The target was an Rrf2 family transcriptional regulator from Fusobacterium, possibly a single domain of it.

Target sequence: MNLIRKESEYAIRIVKLLSNFPNNRIIKLKEISDTENISINFAAKILRNLSSKKIVNSFRGSQGGYNLAKKKINYYEIIKAIQGELKIINYKKNESNEVIKTLCKTQELCIENLRTFEIYKNQGREK

Starting minibinder sequence: SSNVTEEEVRALVQELADTGFIKELAKELKKKKGVSATEQEVKDAFVKVLLEFAKENGFNSADEALDAMFDSEEQMDKVEDKLAKILEAQ

The two are predicted to dock like this:
């Protein structure tokens, strides 16, 4: 079992894809699915989850699709939106055991590293 | 048993239709199963299949049922088979 689920990896790839487009462009489900080589059902599931967390906007109609709602978002925020908090160890607060403390610190460092990878929305003109 | 109603499922499937999923599903059914159907026919069939899936597996909401359905390529293959059968019978 991977600590970071495939669904979360796909979500990061989708958000990066959407970040390349200007604010007014709506990206269709098919384009997302084709570009990232993600099945249509997986892409739809992921985009619904991202929309419910206000990371993407969804648009209705024959020209419906998605764009990125956030100006800035990091990898951990995306992972959390899809799969929740990363847990390497399940522990009680205030645990004094040195091994447990080391594992909790390792988990914290992993999360902080993921927060350093930021995605910025394209605010320029589409080429 | 489950609490999922047809009304709840139809609302969820309408959201999927509004963002292009039903259109793409219809294309996949034509390509993979040789079934031609309108978006409305595919939408109605998908409502039926999702409602059945939710009740058979005891899900408490249409959202939970859809998430579980979409989690598996094998499950989606079964769903597409069911859709094709329903649509061919019409």
């Amino acid at each position: 079992m991977n600590l970071i689920r495939k669904e979360s990896e796909y979500a990061i790839r989708i958000v990066k894809l959407l970040s390349n487009f200007p604010n007014n462009r709506i990206i269709k489900l098919k384009e997302i699915s084709d570009t990232e080589n993600i099945s249509i059902n997986f892409a739809a599931k992921i985009l619904r989850n991202l929309s419910s967390k206000k990371i993407v906007n969804s648009f209705r109609g024959s020209q419906g699709g998605y764009n990125l709602a956030k100006k800035k978002i990091n990898y951990y925020e995306i992972i959390k939106a899809i799969q929740g908090e990363l847990k390497i160890i399940n522990y009680k607060k205030n645990e004094s055991n040195e091994v447990i403390k080391t594992l909790c610190k390792t988990q914290e460092l992993c999360i902080e590293n993921l927060r350093t990878f930021e995605i910025y929305k394209n605010q320029g003109r589409e080429k | 048993s489950s609490n999922v109603t047809e009304e709840e499922v139809r609302a969820l499937v309408q959201e999927l239709a509004d963002t292009g999923f039903i259109k793409e599903l219809a294309k996949e059914l034509k390509k993979k199963k040789g079934v031609s159907a309108t978006e409305q026919e595919v939408k109605d069939a998908f409502v039926k299949v999702l409602l059945e899936f939710a009740k058979e597996n005891g899900f408490n909401s249409a959202d939970e049922a859809l998430d579980a359905m979409f989690d598996s390529e094998e499950q989606m293959d079964k769903v597409e088979d069911k859709l094709a059968k329903i649509l061919e019978a019409q």

All structures and effects on binding described here came from computational prediction, not from measurement.

The first design, L12I/L16M/D18F/L66S, came out far behind the starting binder in the prediction. Binder D18 had formed a salt bridge with target R60 and a backbone hydrogen bond with target G61. Binder L66 had rested against target R48, which binder L12 and L16 only grazed. The variant could not be placed reliably on the target. Phenylalanine cannot make a salt bridge and serine offers little surface to an arginine's long stem, so either replacement may have contributed. The starting binder remained the current lead.

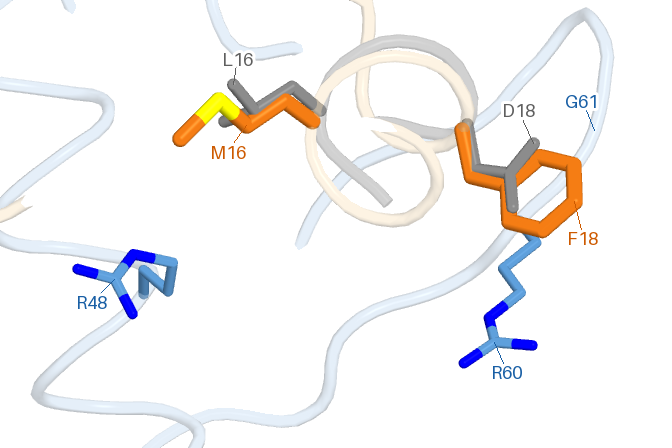
D18F and L16M with target R48, R60 and G61; in close-ups, old side chains are gray, new ones orange and target residues blue. Here and below, any dashes link polar atoms that lie close in one sampled model; a bond that most other predictions lack is treated as absent in the text.

With A11E/E28Q, computed binding was essentially unchanged. Binder position 11 had no consistent contact as either alanine or glutamate. At position 28, the glutamate had only brushed target I40, while the glutamine lay against it. A neutral amide may sit more comfortably beside a hydrophobic side chain, but the pair brought no net gain and was not kept.

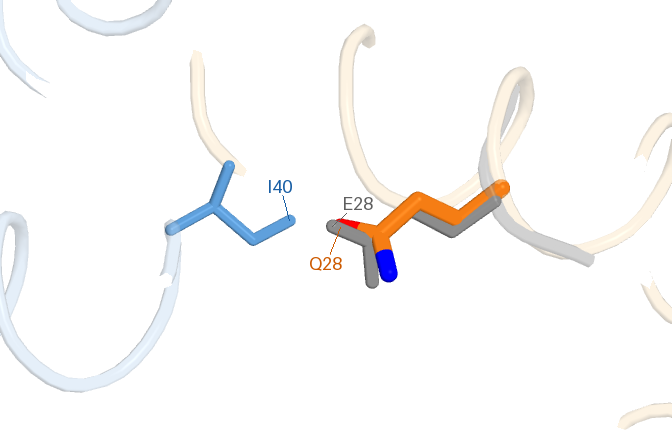
E28Q with target I40.

D18E/F70L underperformed the current lead in silico. Binder E18 kept the salt bridge with target R60 but lost the backbone hydrogen bond to target G61, and neighboring binder T19 lost its hydrogen bond to target Y66. Binder L70 preserved the phenylalanine's contacts with target N41 and K45. Elsewhere, binder F21 reached target A44 and binder D67 stopped resting on target K45. The longer acid may have disturbed the fit against the target's R60–G61 loop, although the two replacements were not separated.

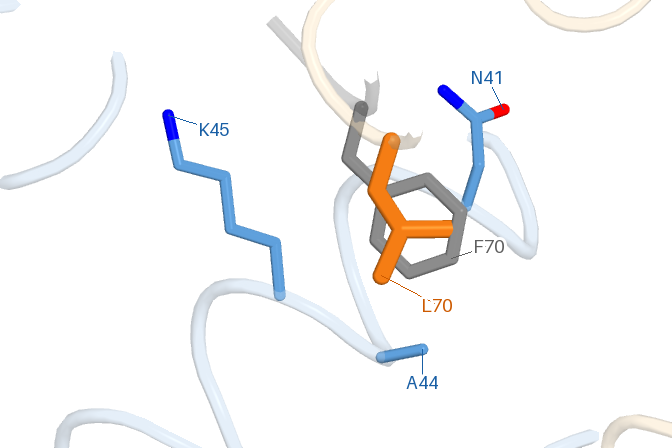
F70L with target N41, A44 and K45.

For D18Q/F21I, predicted binding was far weaker, and no dependable bound structure emerged. Glutamine removed the charge that had paired binder position 18 with target R60. Binder F21, in helix 2, had covered target L29, I40 and N41, a largely hydrophobic patch that the shorter, β-branched isoleucine might fill poorly.

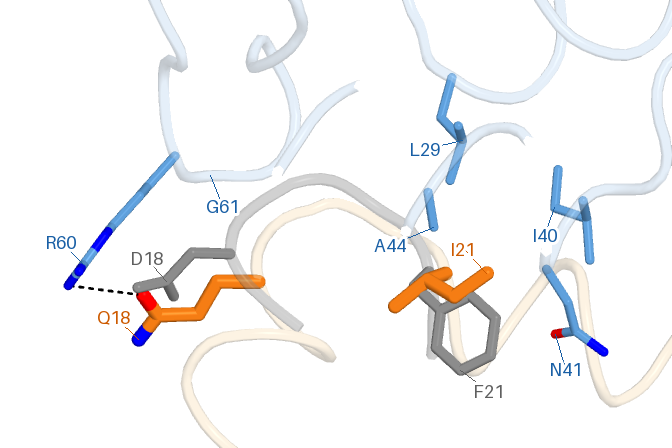
F21I and D18Q with target L29, I40, N41, A44, R60 and G61.

E15D/D18N/T19Q/M76W was superior by the score and became the current lead. The binder shifted on the target, and its helix 1 residues changed partners. Binder E15 had hardly reached target R48, whereas D15 took over the salt bridge with target R60 and hydrogen-bonded to the backbone of target G61. Binder N18 now lay against target G61 and S62, with a backbone hydrogen bond to target K28. Binder Q19 exchanged the threonine's contact with target Y66 for target L29 and G64, hydrogen-bonding to the L29 backbone and pairing backbones with target K30.

In helix 5, binder W76 added a hydrogen bond to the methionine's former contact with target N41. Binder E24 also gained a salt bridge with target K30, though it came close to the like-charged target D34. Small polar groups and amides suit the exposed backbone of a glycine-rich loop, which may explain the gain, but the credit belonged to the set as a whole.

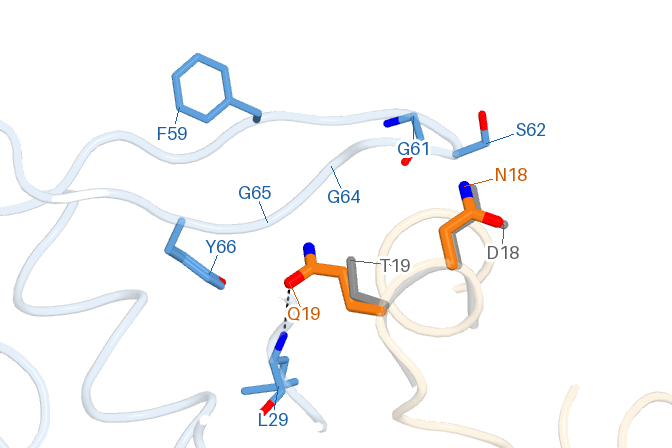
T19Q and D18N with target L29, F59, G61, S62, G64, G65 and Y66, the old binder overlaid on the new pose.

L12W/Q19A/F21L/F70Y sent computed binding sharply down, leaving the binder's placement uncertain. Alanine removed the amide side chain that binder Q19 had set against target L29 and G64, and leucine trimmed the ring at position 21. Tyrosine added a hydroxyl where binder F70 sat among target N41, A44, K45 and R48, while tryptophan added bulk at the interface edge. No single cause could be identified.

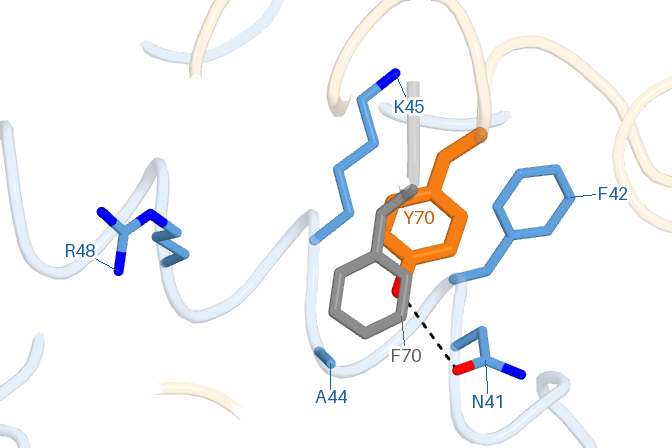
F70Y with target N41, F42, A44, K45 and R48.

The design Q19A/E24D/L66V/W76F was far inferior by the score and also lacked a trustworthy pose. Each replacement made an interface side chain smaller. Besides the loss of binder Q19, aspartate shortened the reach of position 24 toward target K30, and valine offered target R48 less surface. Phenylalanine lacked the ring NH available to binder W76 for bonding with target N41. These losses may have added up.

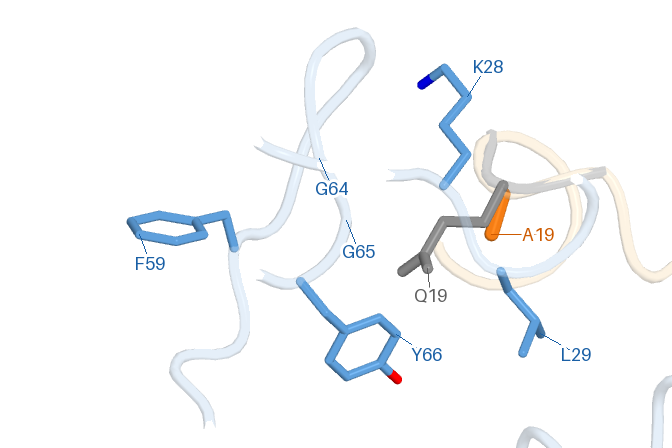
Q19A with target K28, L29, F59, G64, G65 and Y66, the variant overlaid on the earlier design's pose.

L66E/F70Y fell far behind the current lead in the prediction. Binder E66 stayed against target R48 and added a salt bridge, Y70 touched the same target residues as the phenylalanine, and binder F21 lost contact with target N41. These contacts did not explain so large a drop. Possibly the cost of burying a carboxylate or hydroxyl outweighed the new charge pair, especially as binder D63 and D67 already served target R48.

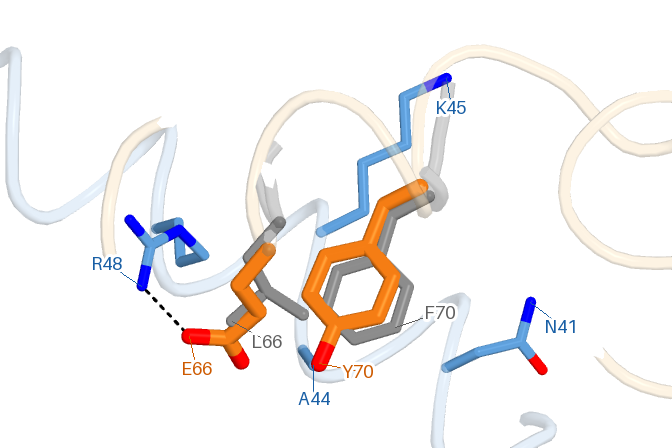
F70Y and L66E with target N41, A44, K45 and R48.

F21S/D67N underperformed by a wide margin in silico, with no convincing bound arrangement. Serine would leave target L29 and I40 without the hydrophobic cover of binder F21. Asparagine kept roughly the shape of binder D67 but not the charge needed for its salt bridge with target R48. Either loss could have mattered.

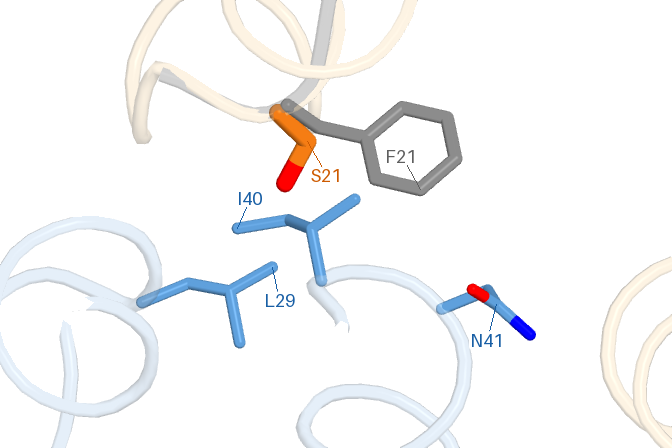
F21S with target L29, I40 and N41, the variant overlaid on the earlier design's pose.

With F21L/L66T, predicted binding was much weaker. Binder L21 still covered target L29 and I40 but no longer reached target N41, and binder Q19 lost contact with target G64. Binder T66 still touched target R48, although threonine is smaller, more polar and less favorable in a helix than leucine. The contact changes were modest for such a decline.

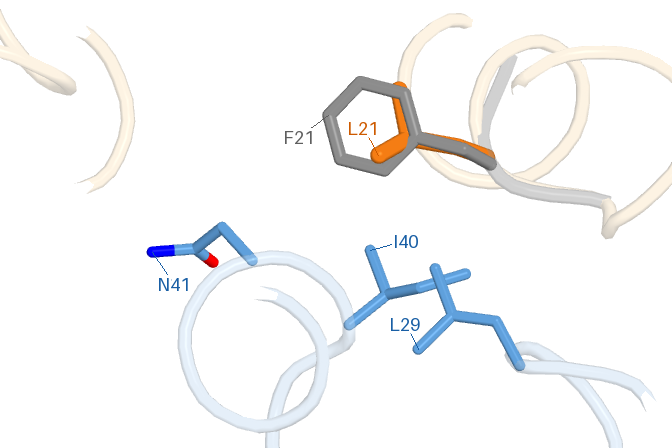
F21L with target L29, I40 and N41.

F21L/D71S came out level with the current lead in the prediction and was not carried forward. Binder L21 and Q19 lost the same contacts as in the previous design. Binder S71 kept the aspartate's hydrogen bond to target K45, which used the binder's backbone and so needed no acidic side chain. Unless D71S masked a cost, leucine was tolerated at position 21, pointing to L66T as the likelier cause of the previous drop.

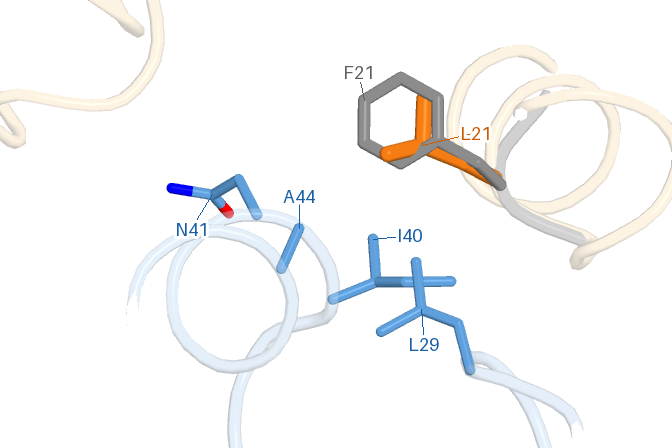
F21L with target L29, I40, N41 and A44.

After D15V/L66F, computed binding went down steeply and the pose became unreliable. Valine could supply neither binder D15's salt bridge with target R60 nor a side-chain hydrogen bond to target G61. Phenylalanine kept binder position 66 hydrophobic, but its rigid ring may have fitted poorly against target R48.

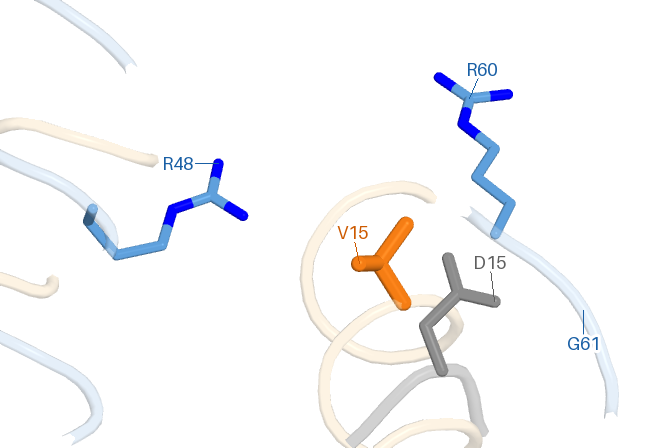
D15V with target R48, R60 and G61.

K23E/L83T outperformed the current lead in silico and took its place. Binder K23 had made no lasting contact, whereas E23 lay against target K30. No salt bridge appeared, but exchanging a positive charge for a negative one beside a lysine plausibly helped. Binder position 83 stayed away from the target as both leucine and threonine, so any effect there was presumably indirect. Binder F21 lost contact with target N41, suggesting again that this contact was dispensable.

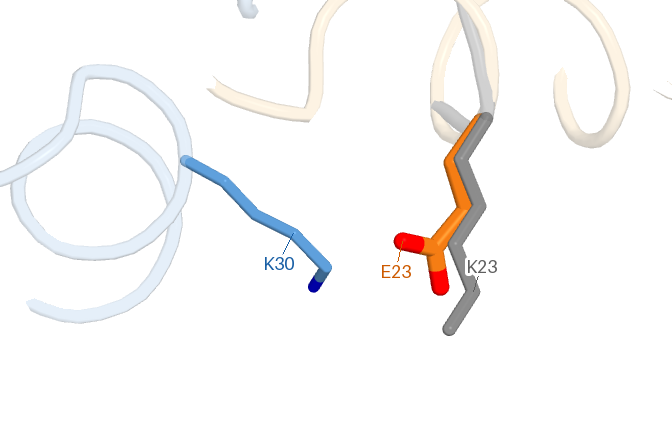
K23E with target K30.

The design L12E/D15E/N18D/F70L was inferior by the score. Binder E12 gained a salt bridge with target R48, and binder L16 also settled against that arginine. Binder E15 all but let go of target R60, whose salt bridge returned to D18. Binder Q19 moved to target F59 and Y66, giving up target L29, G64 and the backbone pairing with K30. Binder L70 kept target N41, A44 and K45 but not R48. Helix 1 had largely reverted to its starting contacts, which may have cost more than the added salt bridge returned.

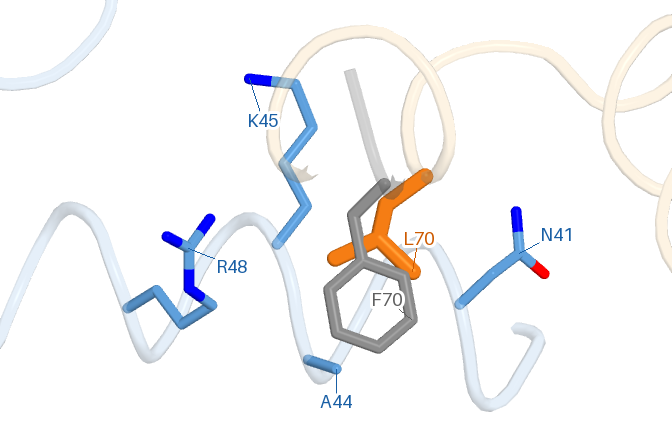
F70L with target N41, A44, K45 and R48.

For L12I/Q19N/F21T/E24F, predicted binding was far weaker, and the model found no secure placement. Asparagine shortened the reach of binder position 19 toward target L29 and G64, and threonine offered little cover for target L29 and I40. Phenylalanine removed binder E24's salt bridge with target K30. Binder position 12 was peripheral, so the other replacements seemed the likelier causes.

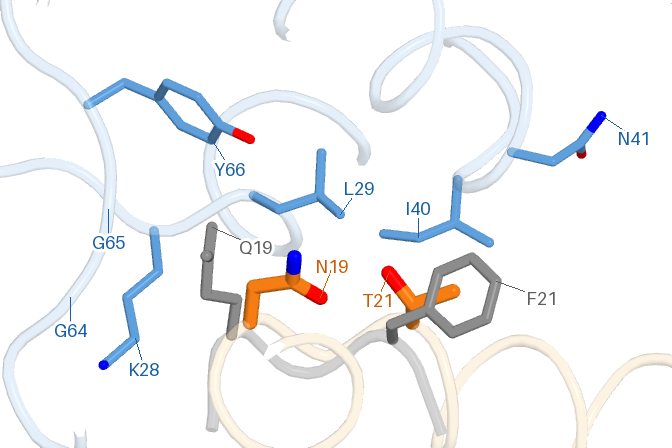
Q19N and F21T with target K28, L29, I40, N41, G64, G65 and Y66, the variant overlaid on the earlier design's pose.

E28Q/F70L came out ahead in the prediction and became the current lead. Binder position 28 made no stable contact before or after. Binder L70 lay against target N41, A44 and K45, giving up the phenylalanine's contact with target R48, while binder F21 gained target A44. The smaller leucine may have made room for that ring. F70L had appeared in two weaker designs, but both also altered position 18 and its loop contacts, which may have hidden a benefit. A contribution from E28Q could not be excluded.

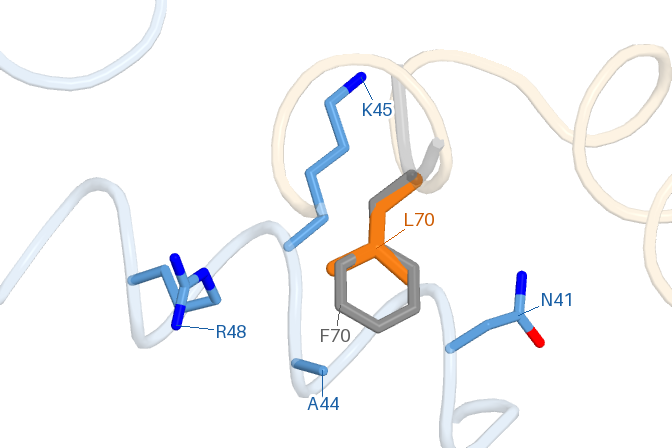
F70L with target N41, A44, K45 and R48.

That design, carrying E15D/D18N/T19Q/K23E/E28Q/F70L/M76W/L83T, was the best overall. It had a confidently modelled interface and was far superior to the starting binder by the score.

Final sequence: SSNVTEEEVRALVQDLANQGFIEELAKQLKKKKGVSATEQEVKDAFVKVLLEFAKENGFNSADEALDAMLDSEEQWDKVEDKTAKILEAQ

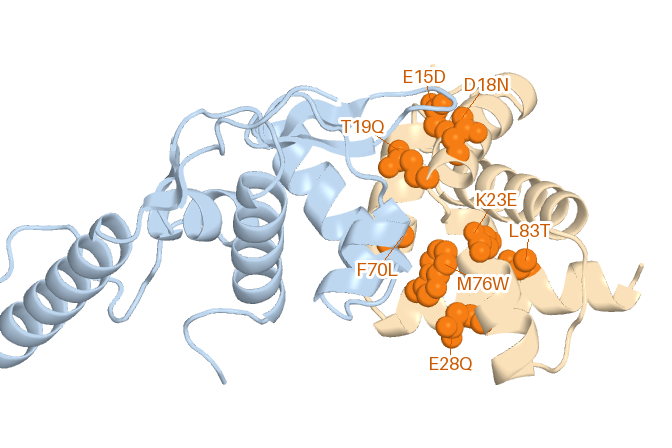
The final complex, with the target pale blue, the binder pale orange and side chains that differ from the start as orange spheres.

Taken together, the predictions favored a binder with polar residues along the target's R60–G65 loop, hydrophobic cover for L29, I40 and A44, and acids near K30 and R48. In helix 1, the preferred combination was binder D15 against target R60, N18 against G61 and S62, and Q19 against L29, G64 and G65, with backbone pairing to K30. Binder position 21 suited phenylalanine and apparently tolerated leucine, while E23 and E24 faced target K30. In helix 4, the favored arrangement placed binder L66 against target R48, flanked by the salt bridges of D63 and D67, and L70 against target N41, A44 and K45. Binder E73 and W76 completed the contact with target N41.

The predictions disfavored designs with a smaller side chain at binder position 19, a small polar or β-branched one at 21, tyrosine at 70, or any tested replacement of L66, though these were always seen alongside other changes. An added salt bridge was not enough to improve predicted binding when it came with a loss of nonpolar surface or a rearrangement of the contacts around Q19.